# Shaping an antibody against an arginine-rich face of a TfoX/Sxy protein

The site on this target, a TfoX/Sxy family protein from Algiphilus sp., sets charge right next to grease. A strand crowded with arginines runs into a loop bearing a phenylalanine, with more hydrophobic side chains nearby. A binder has to cover the nonpolar surface while leaving the charged groups either solvated or paired.

Target sequence: MNADLQFAQLVADQLSEWAPIRPRRMFGGVGLFREGRMFALVYDGALYFKCNAQNAAAFDAVQAPAFCYHRQGRTIALSYRQAPEAAIDDADDLRGWADHAWRAALSKSHDTN

Starting antibody Fv: VH: QVQLVQSGAEVKKPGASVKVSCKASGYTFGLDAINWVRQATGQGLEWMGGMLPVFDHKGYAQKFQGRVTMTTNTAISTAYMELSSLRSEDTAVYYCVRLTSFLTDEYYPPALDPWGQGTLVTVSS VL: QSVLTQPPSASGTPGQRVTISCSGSSSNIGSYEVSWYQQLPGTAPKLLIYSNNKRASGVPDRFSGSKSGTSASLAIGGLQSEDEADYYCAADDNTFDDRWVFGGGTRLTVL

Residues are numbered sequentially along each chain, without an antibody numbering scheme. Every structure and binding outcome here is computed, and none has been measured. Each variant is compared with its parent, the best design up to that point.

In the starting model, heavy-chain Ala33, Leu52, Phe55 and His57 gather around target Phe27, and heavy-chain Phe102 lies against target Phe33 and Met38. Light-chain Glu33 and Asp92 form salt bridges with target Arg24, while light-chain Asp97 pairs with target Arg25.

## Target Arg24 and Phe27

Introduced into the starting design, light-chain Glu33Val impairs predicted binding. The CDR-L1 glutamate pairs with target Arg24, and valine has neither the charge nor the reach to do so. The variant yields no reliable model of the complex, so the lost salt bridge is a likely cause that cannot be inspected. Glutamate stays.

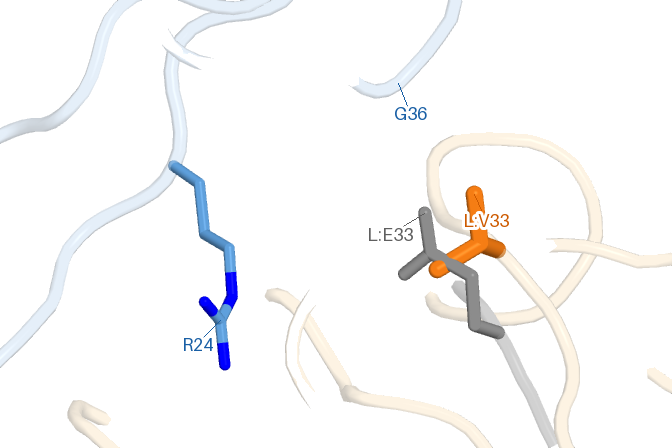
Light-chain Glu33Val is shown with the old side chain in gray, the new one in orange, and target Arg24 and Gly36 in blue. Dashes in these pictures mark polar contacts in a single prediction; the discussion ignores those that don't recur across predictions.

For heavy-chain Ala33Lys, the result is a large loss in predicted binding relative to the parent. This CDR-H1 alanine rests against target Phe27. With lysine, the antibody again cannot be placed with confidence. Presumably a long, charged side chain fits poorly where a methyl group meets an aromatic ring, and the starting design remains the parent.

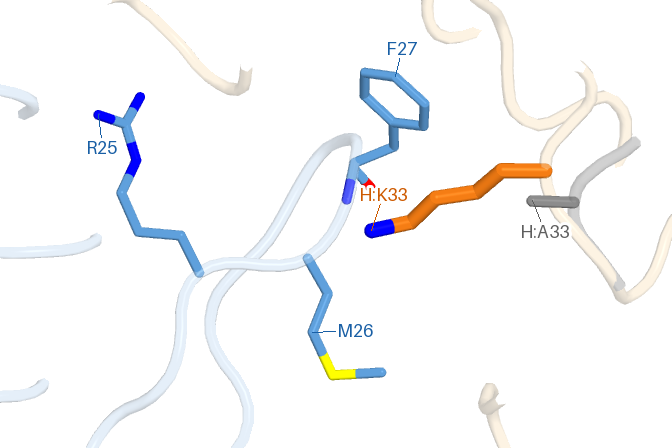
Heavy-chain Ala33Lys is shown beside target Arg25, Met26 and Phe27.

## CDR-H3 and the light-chain loops along the arginine strand

Heavy-chain Tyr107Ser and light-chain Ser31Tyr, made together, are beneficial for predicted binding. In CDR-H3, Tyr107 hydrogen bonds to the backbone of target Gly36 and leans on target Arg37, whereas the serine finds no consistent partner in this model. In CDR-L1, the new tyrosine keeps the backbone hydrogen bond to target Arg22 and adds packing against it. An aromatic ring is a good neighbour for arginine, but this variant cannot divide the credit between the substitutions. Both pass into the new parent.

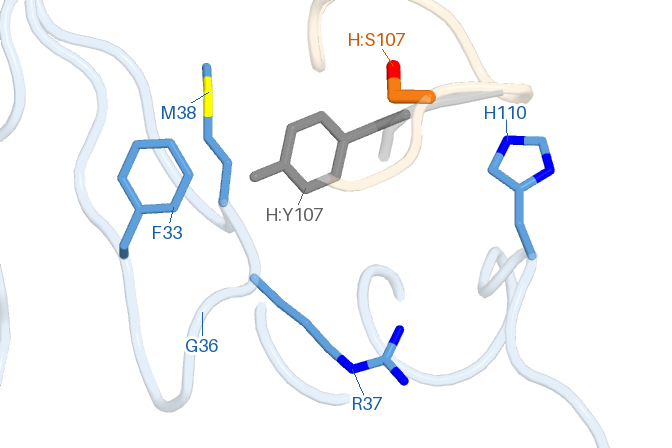
Heavy-chain Tyr107Ser is shown with target Phe33, Gly36, Arg37, Met38 and His110.

Added to this parent, light-chain Asp98Ser improves predicted binding. The CDR-L3 aspartate touches target Phe27 and hydrogen bonds to its backbone, and the serine here keeps only the packing. Elsewhere, heavy-chain Leu52 reaches target Met26, heavy-chain Glu106 meets target His110, and heavy-chain Ser107 bonds backbone to backbone with target Lys108. A smaller residue beside the ring may let the whole Fv settle more closely. Ser98 is carried forward.

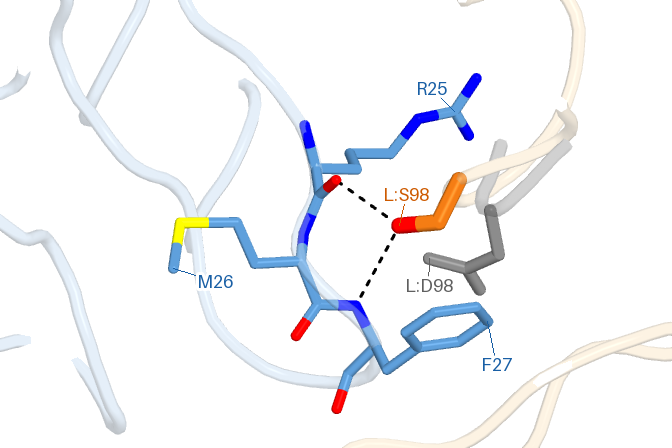
Light-chain Asp98Ser is shown next to target Arg25, Met26 and Phe27.

When light-chain Glu33Val is examined again in this background, the result is a large loss in predicted binding. This time there is a structure to read. The salt bridge to target Arg24 is gone, and valine only grazes target Gly36. Heavy-chain contacts with target Phe67, Lys108 and His110 also disappear. The glutamate, which is retained, seems to help position the antibody well beyond its own neighbourhood.

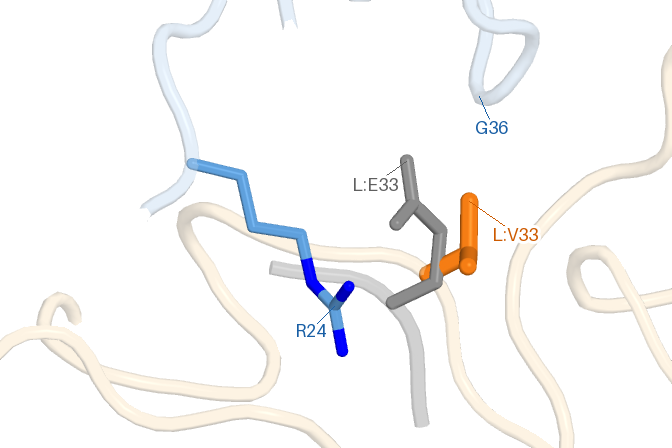
Light-chain Glu33Val is shown in the updated parent, with target Arg24 and Gly36.

Heavy-chain Pro110Leu is harmful to modelled binding. Both residues lie against target Arg24 and Phe33, so the local contacts do not explain the difference. However, heavy-chain Leu52 and Leu103 let go of target Met26, and heavy-chain Asp105 loses its backbone hydrogen bond to target Lys50. Proline restricts the backbone and may hold CDR-H3 in a useful shape. It stays in the parent.

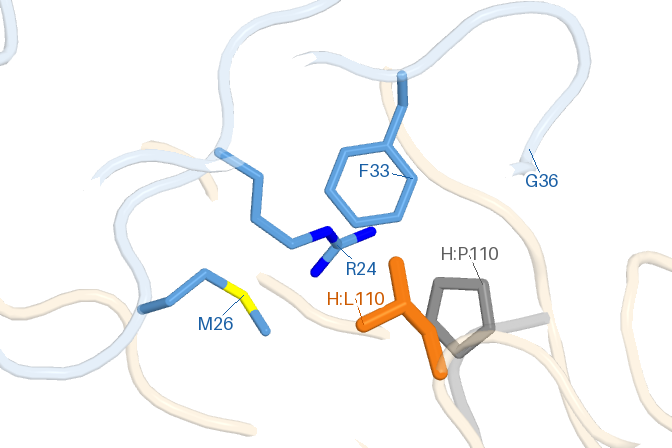
Heavy-chain Pro110Leu is shown among target Arg24, Met26, Phe33 and Gly36.

The reversion light-chain Tyr31Ser severely impairs predicted binding. The parent's tyrosine lies along target Arg22, whereas serine offers only a backbone hydrogen bond. CDR-H3 also rearranges its contacts, gaining packing with target Leu78 and a salt bridge to target Lys50, but losing backbone bonds to that lysine and contact with target His110. This variant isolates one half of the earlier double substitution and shows that Tyr31 matters in the present parent, probably by covering the arginine. Tyrosine is kept.

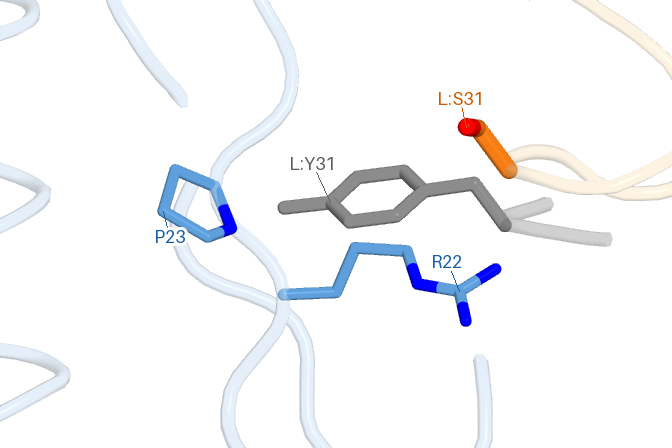
Light-chain Tyr31Ser is shown with target Arg22 and Pro23.

For light-chain Ser98Asn, the prediction is a loss in binding relative to the parent. Serine sits against target Phe27, but asparagine makes no lasting contact, and heavy-chain contacts with target Met26, Phe67 and Tyr69 are lost. Serine now outperforms both aspartate and its neutral counterpart, which suggests that small size matters here and that neutrality alone is not enough. Ser98 remains.

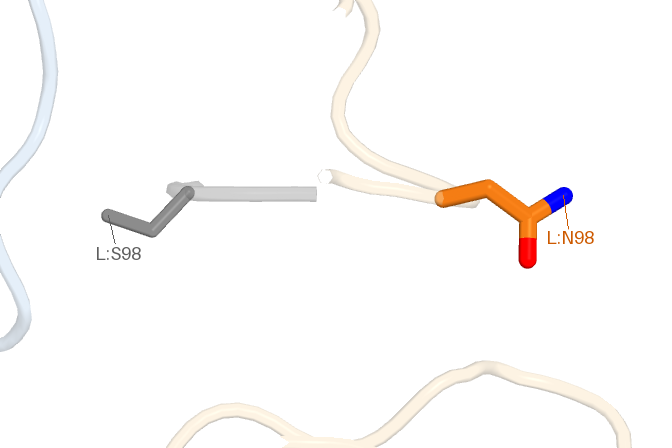
Light-chain Ser98Asn is shown with the parent laid onto the variant's pose, where no target residue is near enough to draw.

Light-chain Asp92Glu is detrimental to predicted binding. The CDR-L3 aspartate both nestles against target Arg24 and forms a salt bridge with it. Glutamate preserves the bridge but loses the packing, and heavy-chain Phe55 comes away from target Phe27. With the charge unchanged, the extra methylene probably upsets the spacing. Aspartate is retained.

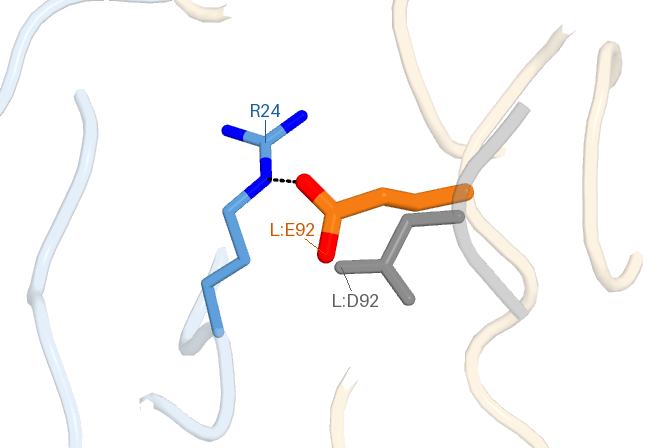
Light-chain Asp92Glu is shown beside target Arg24.

Placed in the same parent, heavy-chain Ser107Asn greatly weakens predicted binding. By this stage the serine's backbone hydrogen bonds to target Arg37 and to the main chain of target Lys108 and His110. Asparagine merely brushes target Phe33, Gly36 and Arg37, and the antibody shifts on the target. Light-chain Tyr31 gains a bond to the backbone of target Pro23, but heavy-chain contacts with target Met26, Tyr69 and Leu78 are lost. Such close backbone pairing may require a small side chain, and serine stays.

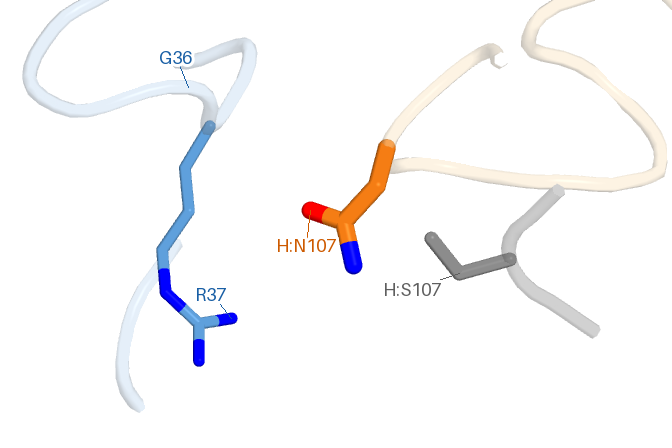
Heavy-chain Ser107Asn is shown near target Gly36 and Arg37, with the parent laid onto the variant's pose.

With light-chain Asp97Phe, computed binding falls far below that of the parent. This CDR-L3 aspartate lies against target Arg25 and hydrogen bonds to the backbone of target Phe27. Phenylalanine cannot make that side-chain bond and hardly reaches the arginine, while heavy-chain contacts with target Met26, Lys50 and Lys108 drop away. A nearby arginine is apparently not enough to make a position suit an aromatic ring. The parent is unchanged.

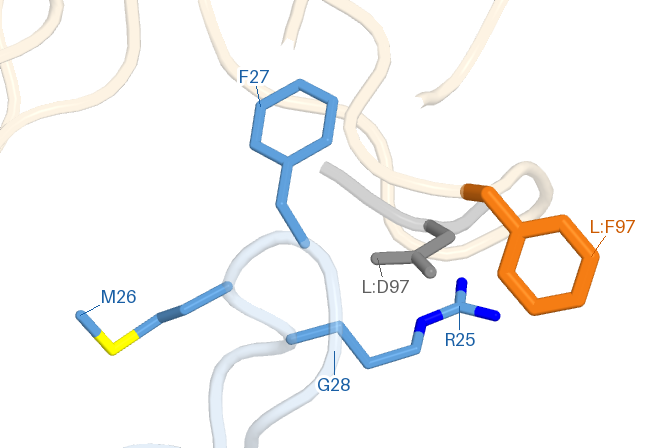
Light-chain Asp97Phe is shown with target Arg25, Met26, Phe27 and Gly28.

## The base of CDR-H3 and the edges of the Phe27 loop

Heavy-chain Asp113Gly is very harmful to predicted binding. This aspartate, at the base of CDR-H3, only skims the target's terminal Asn113, and glycine has no persistent contact. The other losses are distant: heavy-chain Phe29, Leu52 and Val54 lose contacts with target Tyr69, Met26 and Phe67, respectively. The direct contact seems too slight to explain the result, so glycine may instead loosen the support for the loop. Aspartate is kept.

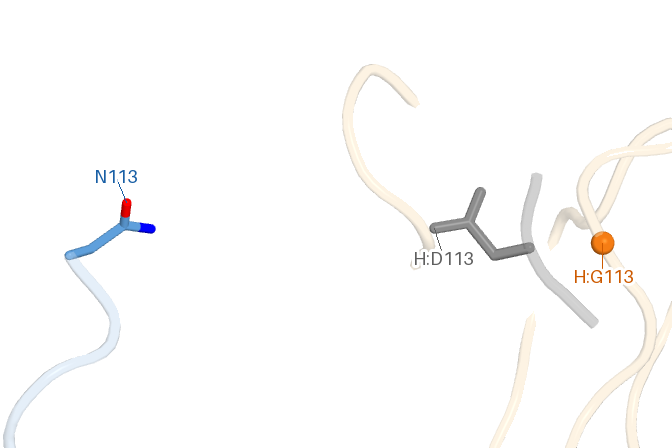
Heavy-chain Asp113Gly is shown with target Asn113.

Introduced into CDR-L3, light-chain Asn94Tyr improves predicted binding. Both residues hydrogen bond to target Arg25 through their backbone, and the ring adds no evident contact, so the interface offers no clear explanation. An effect on the loop's conformation is possible but unproven. Tyr94 joins the parent.

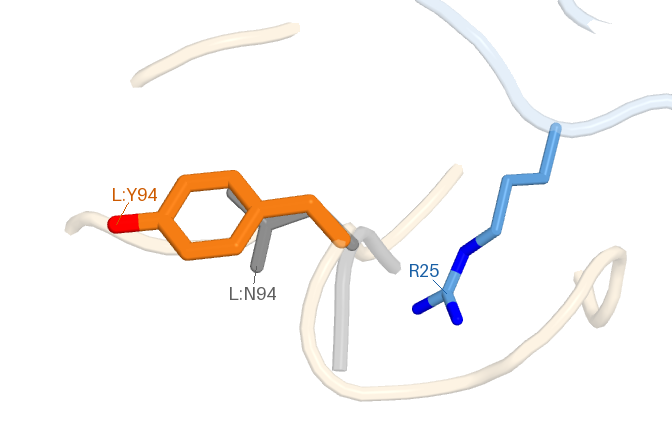
Light-chain Asn94Tyr is shown beside target Arg25.

For heavy-chain Asn35Phe, predicted binding comes out roughly level with the parent. The CDR-H1 asparagine scarcely reaches target Phe27, whereas phenylalanine packs against it. Meanwhile, heavy-chain Phe29 loses its backbone hydrogen bond to target Tyr69, and heavy-chain Ser77 loses its bond to target Arg71. The gain and the losses may cancel, and the substitution is not carried forward.

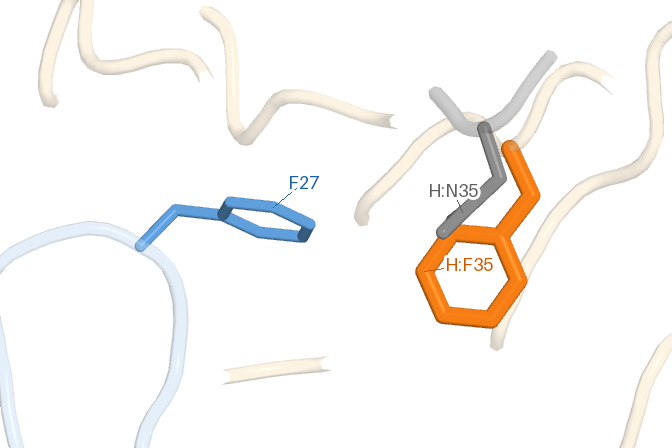
Heavy-chain Asn35Phe is shown next to target Phe27.

## The interface as a whole

The best design combines heavy-chain Tyr107Ser with light-chain Ser31Tyr, Asn94Tyr and Asp98Ser. It is predicted to bind far better than the starting Fv, and its interface is modelled with confidence.

Final sequence: VH: QVQLVQSGAEVKKPGASVKVSCKASGYTFGLDAINWVRQATGQGLEWMGGMLPVFDHKGYAQKFQGRVTMTTNTAISTAYMELSSLRSEDTAVYYCVRLTSFLTDESYPPALDPWGQGTLVTVSS VL: QSVLTQPPSASGTPGQRVTISCSGSSSNIGYYEVSWYQQLPGTAPKLLIYSNNKRASGVPDRFSGSKSGTSASLAIGGLQSEDEADYYCAADDYTFDSRWVFGGGTRLTVL

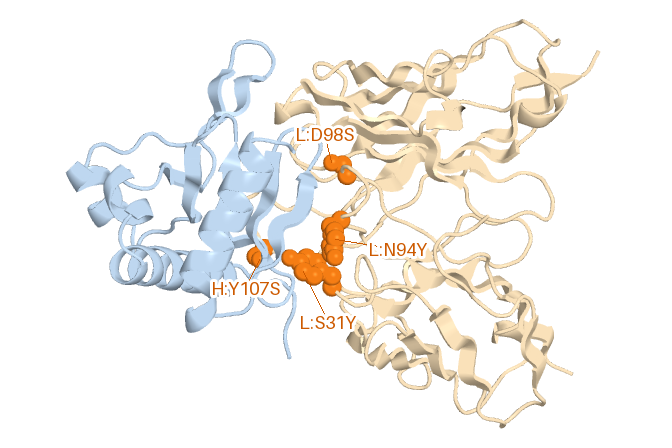
The whole final complex is shown with the target in pale blue, the binder in pale orange, and the side chains that differ from the start as orange spheres.

Along the arginine strand, the predictions favor a particular partner for each target residue: light-chain Tyr31 against Arg22, light-chain Glu33 and the short carboxylate of light-chain Asp92 at Arg24, and light-chain Asp97 beside Arg25. They also prefer tyrosine to asparagine at light-chain position 94, for reasons the contacts leave open.

Next to target Phe27, they favor the small side chains of heavy-chain Ala33 and light-chain Ser98, and an extra ring at heavy-chain position 35 brings no net benefit. Heavy-chain Leu52, Phe55 and Phe102 cover the hydrophobic patch in the model, although no variant tests them. In CDR-H3, the preference is for a compact Ser107 that pairs with the target backbone, with Pro110 and Asp113 probably supporting the loop.

The predictions argue against replacing the arginine-facing acids with hydrophobic residues, lengthening side chains where the fit is close, putting a lysine against target Phe27, or making CDR-H3 more flexible, even at a position that hardly touches the target.